Designing a Nanobody Paratope Against a DUF2007 Domain Protein

The target is a DUF2007 domain-containing protein from an Acidobacteriota bacterium, and the binder is a nanobody of 118 residues. The effects on binding described here come from computation, as do the structures; none was measured at the bench.

Target sequence: MGRVEADALRDGELVYLAASLGEARQVEELLTGNGVDYVAQVEELGRTTLFGSPRHGAGFYVPAGQAQYCRSLLAGAGLGRVVTDEPEDRP

Starting nanobody sequence: EVQLQESGGGLVQAGGSLRLSCAASGSIRYSSSAGWYRQAPGKQREVVAVIYIYGNTDYVDSVKGRFTISRDNAKNTVYLQMNSLKPEDTAVYYCNVKLLRVPPSEEWGKGTLVTVSS

Structure prediction before any mutation:
């Protein structure tokens, strides 16, 4: 009951990019178990080659007011693909 | 809504270099990919280079070793360094970004003309 439609989450913030079904189920169970409504969306994460088949994963979006809580929850569970809000520095 | 603006195009002699920039009006740090495409007169738009969220890149064969795509998320800018330019590289170059959001969005720039004379 934690998964909601996209229109129920107007200011949703990305918190996790799962690369496997098992990883995605762990995220779903944690968010649902902690009373967080979320959108899970299929994302193209890359390709094998420029013209090759896409690799897909699942993006997890939560209400913006709960995003930092969700990041802490997921990181605390040992999940390794939490999406942070800090910018990446580049040379 | 994120808007993309290319710059750095122009006229250059064969063998020369240009650096294209694509400035985004908002954050592009959460994008699954950013890329450069080009369209020569009378031809279909084709992919040139893509950089993915984890930093891996790929290129069309005709530009490998000559062009380099890069991204600066703090500046919301995507770059294409074009070296050893050939007349065949003459085209309008377009920036593209695929944003990770709900609903997902794909944004295109208006293009910048690159003309390579022999």
């Amino acid at each position: 009951m934690g998964r909601v439609e996209a229109d129920a989450l107007r200011d949703g913030e990305l918190v996790y990019l799962a690369a496997s079904l098992g990883e995605a189920r762990q995220v779903e169970e944690l968010l649902t178990g902690n009373g967080v409504d979320y959108v899970a969306q299929v994302e193209e994460l890359g390709r094998t080659t420029l013209f090759g088949s896409p690799r897909h994963g699942a993006g997890f979006y939560v209400p913006a007011g709960q995003a930092q809580y969700c990041r802490s929850l997921l990181a605390g569970a040992g999940l390794g693909r939490v999406v942070t809000d800090e910018p990446e520095d580049r040379p | 809504e994120v808007q993309l603006q290319e710059s750095g195009g122009g006229l250059v002699q064969a063998g020369g270099s240009l650096r294209l920039s694509c400035a985004a009006s908002g954050s592009i740090r959460y994008s699954s990919s950013a890329g450069w495409y080009r369209q020569a007169p009378g031809k279909q738009r084709e992919v040139v280079a893509v950089i993915y969220i984890y930093g891996n890149t790929d290129y069309v064969d005709s530009v490998k070793g000559r062009f380099t795509i890069s991204r600066d998320n703090a500046k919301n800018t995507v770059y294409l360094q074009m070296n050893s330019l050939k007349p065949e590289d003459t085209a309008v170059y377009y920036c593209n970004v695929k944003l990770l959001r709900v609903p997902p969005s794909e944004e295109w720039g208006k293009g910048t003309l690159v003309t390579v004379s022999s």

The site on the target posed a mixed chemical problem. Leu14, Leu17, Leu45 and Leu50 offered greasy surface, but Glu43, Glu44 and Arg47 placed charges among them, and exposed backbone along the strands and the C-terminal tail offered hydrogen bonds. A good binder had to cover the first without burying the second unpaired.

In the starting model, the nanobody's CDR1 lay along the target's tail through Arg29 and Tyr30. CDR2 and the neighboring framework covered Gly46, Leu50 and Phe51. In CDR3, Leu100 sat on Leu14, Leu17 and Glu43, Arg101 paired through its backbone with Gln41 and Tyr61, Val102 touched Ala6, Val39 and Tyr61, and Pro104 rested on Gln41. Each variant below was built on the current lead, which at first was this starting design.

1. The first variant carried two CDR1 mutations, R29P and Y30H. Arg29 had used its side chain to hydrogen-bond to the backbone of the target's Thr84 and Glu86, and it also lay against Glu86 and Pro87. Tyr30 had touched Leu14, Val83 and Thr84, with side-chain hydrogen bonds to the backbone of Thr84 and Asp85. Predicted affinity for the target increased relative to the starting design, so both mutations were carried forward. Pro29 made no lasting contact, while His30 kept Leu14, Val83 and the Thr84 backbone bond and added Arg90 and Pro91. In CDR2, Tyr52 now reached Arg47, Ile53 reached Leu45, and the Asn56 side chain bonded to the backbone of Arg47. The smaller, still polar histidine may have suited the tail better, but the two mutations were never separated.

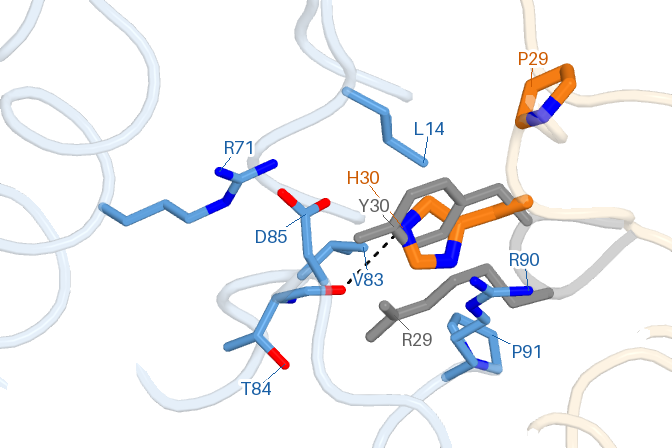
Close-up of R29P and Y30H near target residues Leu14, Val83, Thr84, Arg90 and Pro91, with the old side chains in gray, the new ones in orange and the target's residues in blue. In every panel, a dashed line is a polar contact in that particular model; the text goes by what most predictions agree on, which may be fewer bonds.

2. The next variant carried R101F in CDR3. Arg101 had contacted the target through its backbone, with hydrogen bonds to Gln41 and Tyr61. The computed comparison of R101F with the current lead was negative for binding, and the lead stayed as it was. Phe101 kept the backbone bond to Gln41 but not the one to Tyr61. A bulky aromatic side chain may have disturbed how this stretch of the loop sat against the target.

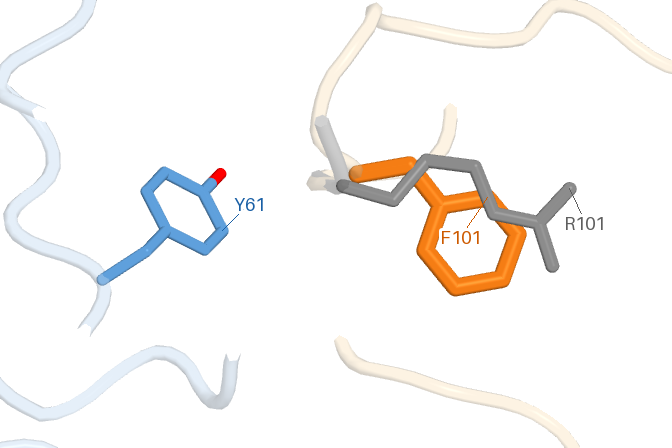
Close-up of R101F near target residue Tyr61.

3. This variant paired S32A in CDR1 with I53P in CDR2. Ser32 had come only marginally near Glu44, whereas Ile53 had lain against Leu45 and Pro91. The double variant was predicted to bind much less strongly than the current lead, and it was set aside. The modelled nanobody moved on the target: Pro53 met Leu17 instead, Ser31 and Pro29 turned to Asp85, and His30 lost Leu14, Val83 and its bond to Thr84. Proline's rigidity may have reshaped CDR2, though the pairing leaves the share of S32A unknown.

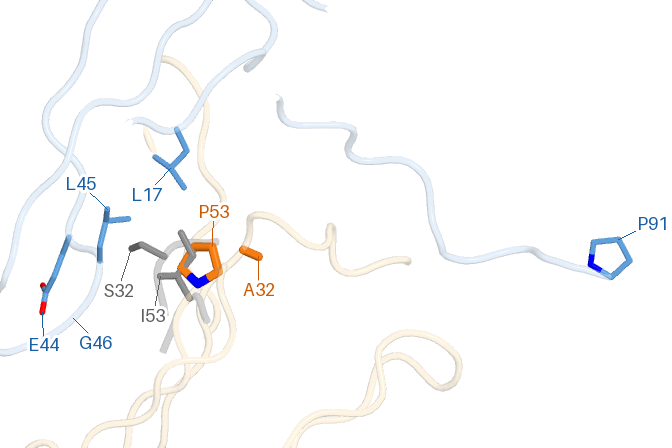
Close-up of S32A and I53P near target residues Leu17, Glu44, Leu45 and Pro91.

4. Here the single mutation was L100Y, in CDR3. In the current lead, Leu100 packed against Leu14 and Glu43. Given L100Y, the variant was expected to fall far short of the lead in binding the target, and leucine was retained. Tyr100 actually touched more of the target, meeting Leu14, Leu17, Glu43 and Tyr61. The whole nanobody shifted, however, and His30 lost Leu14 while Val47 and Val50 lost Leu50. The larger side chain probably gained its own contacts at its neighbors' expense.

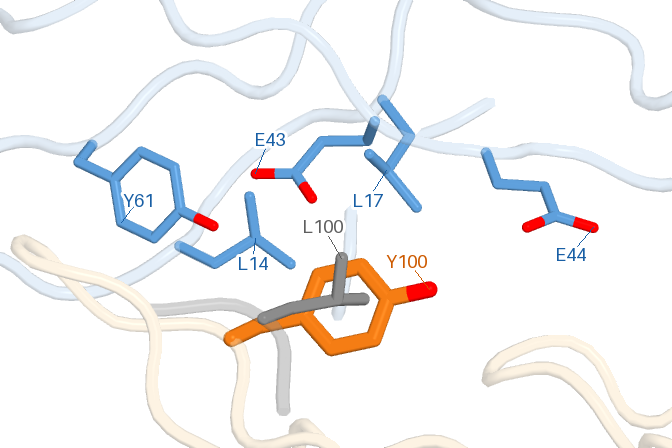
Close-up of L100Y near target residues Leu14, Leu17, Glu43 and Tyr61.

5. The mutation Y52N came next, in CDR2. Tyr52 had packed against Gly46 and Arg47. Predicted affinity for the target decreased sharply relative to the current lead, which was kept. Asn52 only grazed Leu45, Gly46 and Arg47, and Asn56 lost its bond to the Arg47 backbone. A new salt bridge between the binder's Lys98 and Glu44 did not make up for this in the prediction. The likely reason is that a short polar side chain could not replace the surface of an aromatic ring.

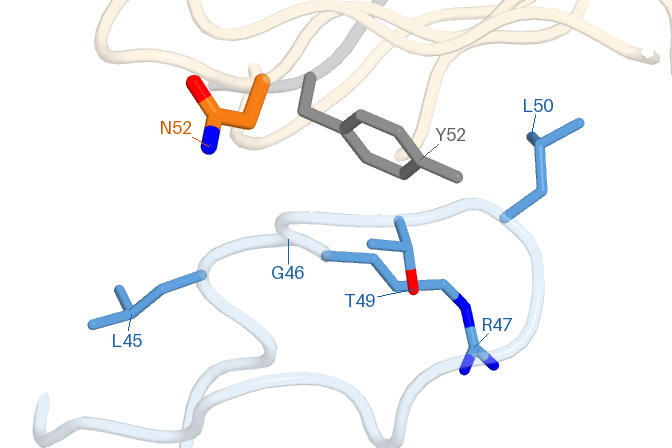
Close-up of Y52N near target residues Leu45, Gly46 and Arg47.

6. Two loops changed together in S31T and R101Y. Ser31, in CDR1, had lain at the edge of contact with Pro91, and Arg101, in CDR3, had its backbone bonds to Gln41 and Tyr61. The computed comparison with the current lead was strongly negative for binding, so neither mutation was kept. Thr31 sat much as serine had, while Tyr101 kept the Gln41 bond and lost the one to Tyr61. That was the same loss seen with phenylalanine, which suggests that a large aromatic ring suits position 101 poorly, although S31T may have contributed.

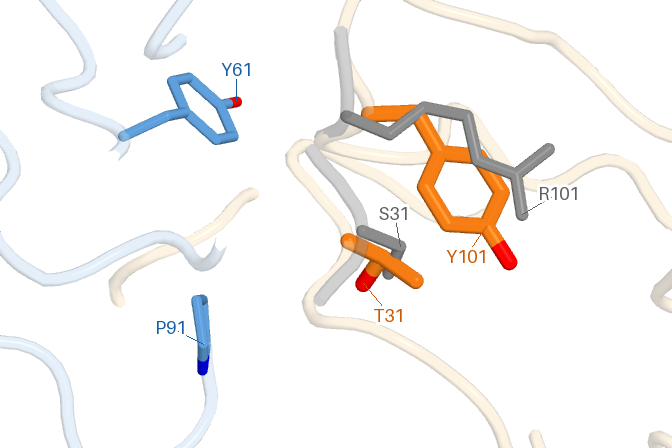
Close-up of S31T and R101Y near target residues Tyr61 and Pro91.

7. The next pair was D58E, at the end of CDR2, and L100D, in CDR3. Asp58 had touched Thr49 and Leu50 and used its side chain to bond to the backbone of Leu50. Leu100 had covered Leu14 and Glu43. The variant was predicted to bind far less strongly than the current lead, which remained in place. The model did not settle on a reliable binding arrangement, so no new contacts can be read from it. One plausible cause is that L100D set a negative charge beside Leu14 and the like-charged Glu43, but the effect of D58E cannot be separated.

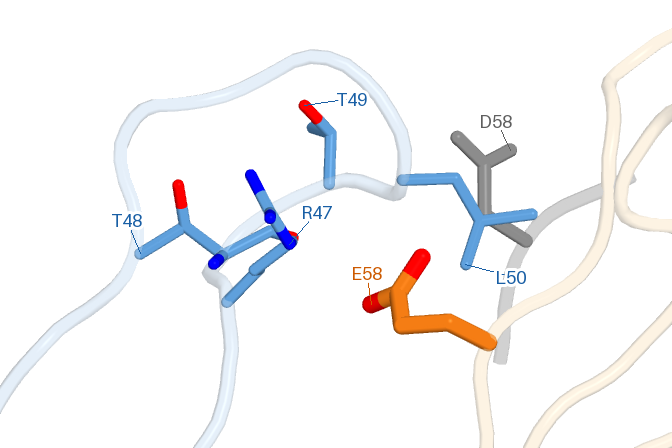
Close-up of D58E near target residues Arg47, Thr48, Thr49 and Leu50.

8. This variant joined Y52L in CDR2 to P103K in CDR3. Tyr52 had covered Gly46 and Arg47, while Pro103 had been only loosely near Gln41. Given Y52L and P103K, the variant was expected to fall far short of the current lead in binding the target, and both were dropped. Again the predicted arrangement was too uncertain to interpret. Leucine is greasy but lacks tyrosine's ring and hydroxyl, which may have mattered, and the added lysine may have too.

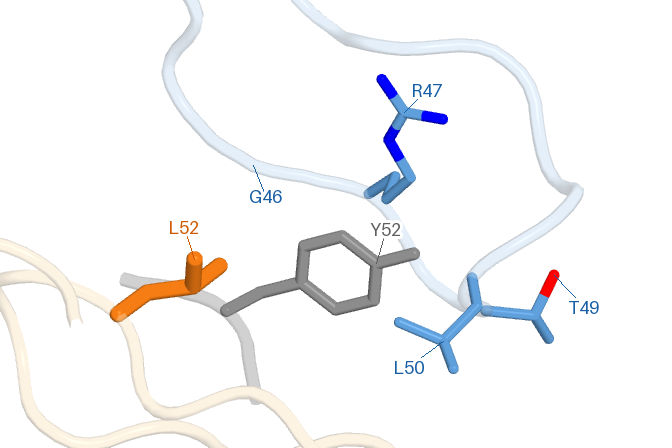
Close-up of Y52L near target residues Gly46, Arg47, Thr49 and Leu50.

9. Position 58 was then changed alone, with D58R. The aspartate had contacted Thr49 and Leu50 and bonded through its side chain to the Leu50 backbone. Predicted affinity for the target decreased sharply relative to the current lead, and Asp58 stayed. No dependable pose emerged to show where the arginine went. Its length and positive charge, close to the target's own Arg47, offer a plausible explanation.

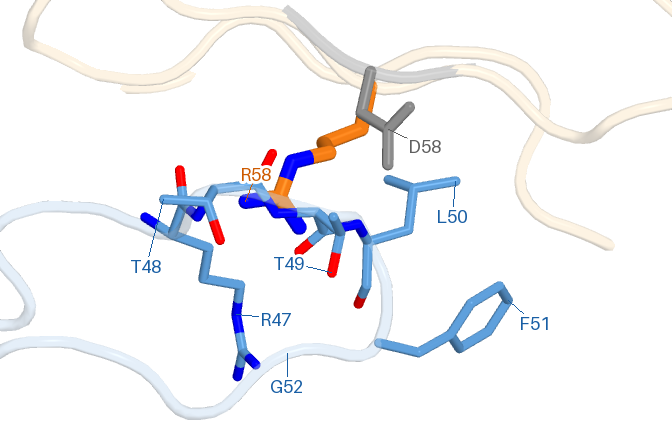
Close-up of D58R, laid onto the earlier design's pose, near target residues Arg47, Thr48, Thr49 and Leu50.

10. Y52V in CDR2 and L100I in CDR3 were tried together. Tyr52 had rested on Gly46 and Arg47, and Leu100 on Leu14 and Glu43. The computed comparison with the current lead was strongly negative for binding, leaving the lead unchanged. The placement of the variant was unreliable, so its contacts are unknown. Valine offers much less surface than tyrosine, which may account for part of the drop, but the pairing hides what isoleucine did.

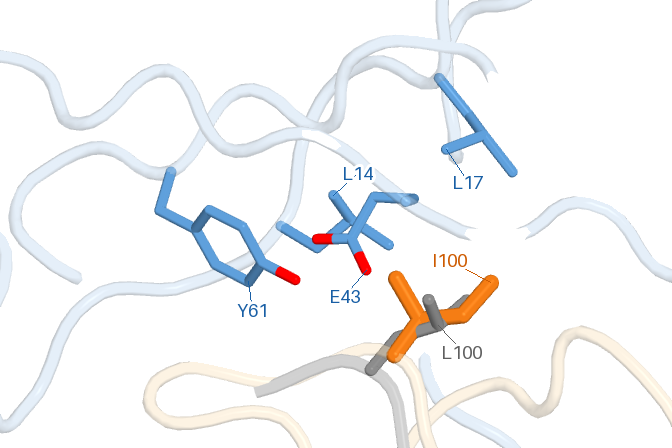
Close-up of L100I near target residues Leu14, Leu17, Glu43 and Tyr61.

11. The CDR2 mutation I53Y was made alone. Ile53 had packed against Leu45 and Pro91. The variant was predicted to bind more strongly than the current lead, and it became the new lead. Tyr53 kept Pro91 and exchanged Leu45 for Leu17. Next to it, Tyr52 moved onto Glu44 and Leu45 and formed a side-chain hydrogen bond with Glu44. Some contacts were given up, including Val50 on Leu50 and Asn56 with the Arg47 backbone. The broad aromatic ring probably suited the leucine and proline surface here.

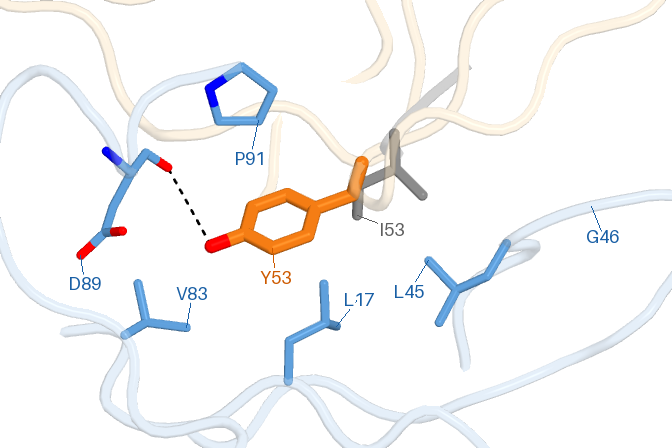
Close-up of I53Y near target residues Leu17, Leu45 and Pro91.

12. S31R in CDR1 was combined with P104H in CDR3. In the current lead, the Ser31 side chain hydrogen-bonded to the backbone of Pro91, and Pro104 lay on Gln41. Given these two mutations, the variant was expected to fall far short of the lead in binding the target, and neither was adopted. No trustworthy pose was obtained, so the contacts do not explain the result. Replacing a small serine with a long, charged arginine is one possible cause.

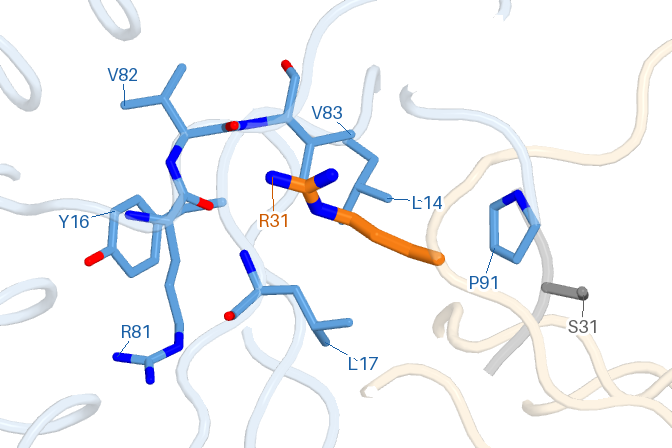
Close-up of S31R, laid onto the earlier design's pose, near target residues Leu14, Leu17, Arg81, Val83 and Pro91.

13. Position 104 was next changed alone, with P104T. Pro104 had packed on Gln41. Predicted affinity for the target was maintained relative to the current lead, and the lead kept its proline. Thr104 bonded to Gln41 through its backbone, and its side chain formed hydrogen bonds with Gln41 and Glu43. The new polar contacts probably did little more than replace the packing that was lost.

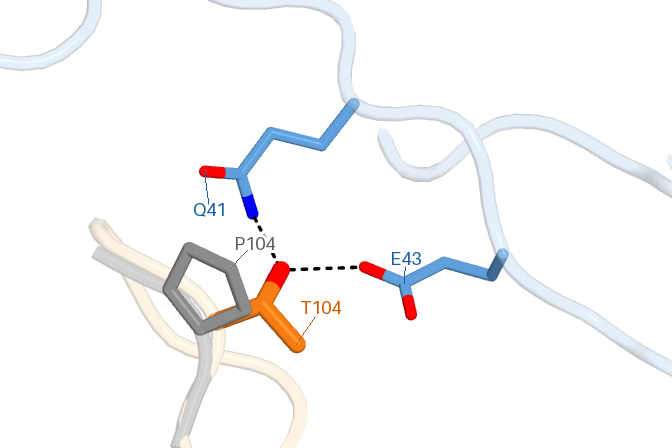
Close-up of P104T near target residues Gln41 and Glu43.

14. The mutation Y52F removed only a hydroxyl group from CDR2. In the current lead, Tyr52 hydrogen-bonded to Glu44 and covered Glu44, Leu45 and Gly46. The computed comparison with the lead was negative for binding, and tyrosine was kept. Phe52 turned to Arg47, Thr48, Thr49 and Leu50, while Tyr54 lost its contacts with Leu17 and Arg81. Without the hydroxyl, the ring could not replace the bond to Glu44, which probably explains at least part of the loss.

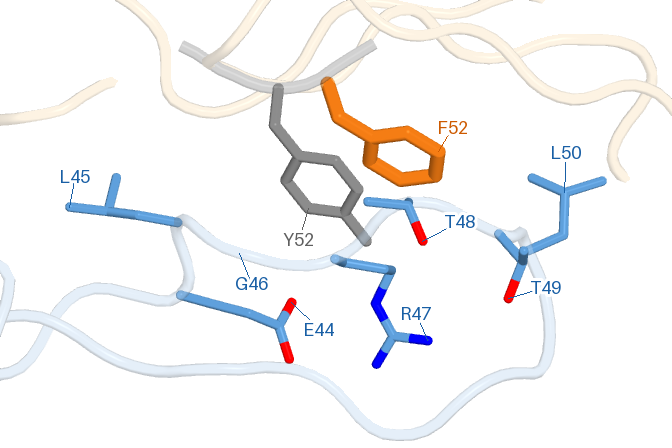
Close-up of Y52F near target residues Glu44, Leu45, Gly46, Arg47 and Leu50.

15. L100A, in CDR3, shortened a side chain that had packed on Leu14, Leu17 and Glu43. The variant was predicted to bind far less strongly than the current lead, so Leu100 was retained. Ala100 made only slight contact with Leu14 and Tyr61. Elsewhere, the Ile28 backbone lost its bond to Arg90, and Tyr54 lost Leu45. Alanine was most likely too small to cover the greasy patch.

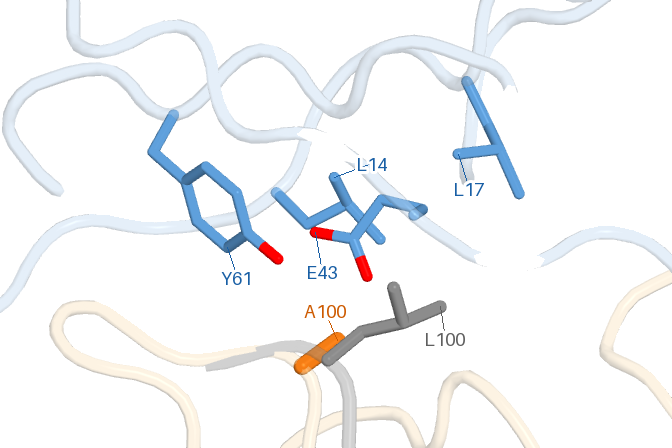
Close-up of L100A near target residues Leu14, Leu17, Glu43 and Tyr61.

16. L100W was the opposite change in size at the same CDR3 position, where leucine had covered Leu14, Leu17 and Glu43. Given L100W, the variant was expected to fall short of the current lead in binding the target, and it was not carried forward. Trp100 kept all three contacts, added Leu45 and bonded through its side chain to the Glu44 backbone. Meanwhile, His30 lost Leu14 and Tyr52 lost Glu44. As with tyrosine, the extra bulk seems to have displaced useful neighbors.

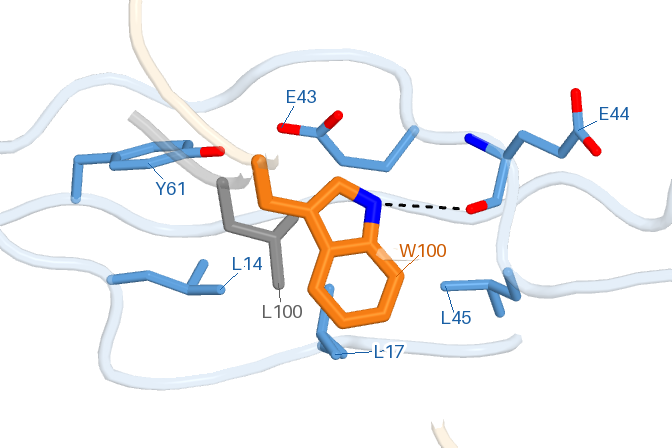
Close-up of L100W near target residues Leu14, Leu17, Glu43, Glu44 and Leu45.

17. D58Q returned to the end of CDR2. In the current lead, Asp58 packed on Thr49 and Leu50. Predicted affinity for the target increased relative to that lead, and glutamine was adopted. Gln58 kept both contacts, and its side chain hydrogen-bonded to the backbone of Arg47, Thr48 and Leu50. The binder's Arg71 and Asn73 lost their contacts with Pro91. An uncharged, polar side chain of this length probably suited the exposed backbone better than aspartate.

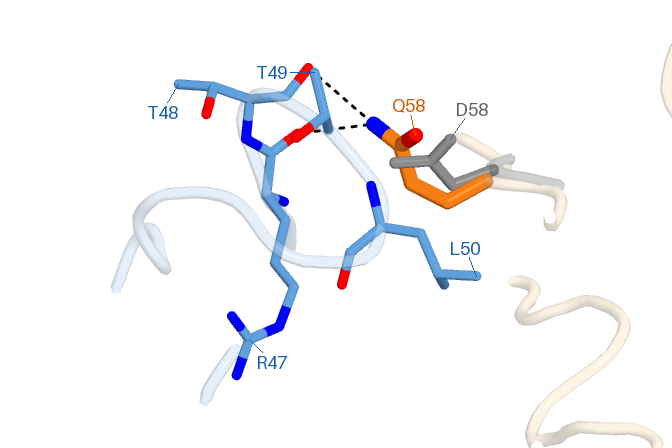
Close-up of D58Q near target residues Arg47, Thr48, Thr49 and Leu50.

The last variant was the best overall. It carried R29P, Y30H, I53Y and D58Q, and it was predicted to bind far more strongly than the starting design.

Final nanobody sequence: EVQLQESGGGLVQAGGSLRLSCAASGSIPHSSSAGWYRQAPGKQREVVAVIYYYGNTQYVDSVKGRFTISRDNAKNTVYLQMNSLKPEDTAVYYCNVKLLRVPPSEEWGKGTLVTVSS

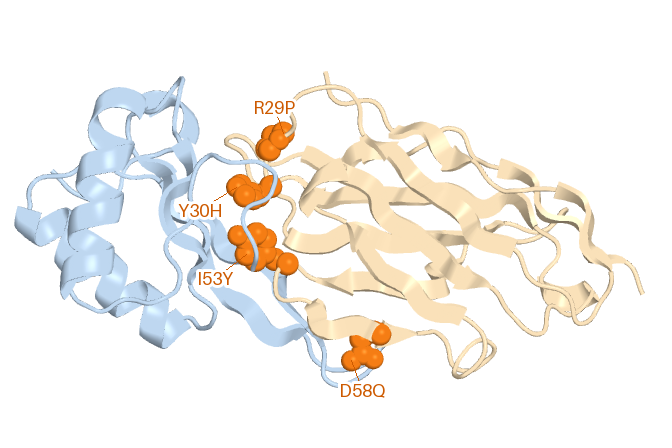
The whole final complex, with the target in pale blue, the nanobody in pale orange and the side chains that differ from the start shown as orange spheres.

What this target wants from a binder, as far as the predictions show, is a medium-sized greasy side chain at position 100, set between Leu14, Leu17 and Glu43. Leucine was favored there: alanine appeared too small, tyrosine and tryptophan cost contacts elsewhere, and aspartate and isoleucine fared poorly only in company with other mutations.

Position 52 favored tyrosine, whose ring covers the Glu44 to Gly46 stretch and whose hydroxyl can pair with Glu44. Phenylalanine and asparagine each did worse alone, and leucine and valine did worse in pairs. Position 53 favored a tyrosine against Leu17 and Pro91; proline there is best avoided, with the caution that it was tested alongside S32A.

Position 58 favored a neutral, polar glutamine that can bond to the backbone from Arg47 to Leu50. Arginine looked unsuitable, while glutamate remains unresolved. At position 101, the predictions favored arginine over large aromatics, apparently to preserve the backbone pairing with Gln41 and Tyr61. Position 104 tolerated threonine as well as proline. In CDR1, proline at 29 with histidine at 30 was favored as a pair, and the changes tried at Ser31 never helped, though each had a partner.

The broader lesson is that more contacts at one residue did not guarantee a better prediction. The favored changes fitted the local chemistry and left the rest of the interface largely in place.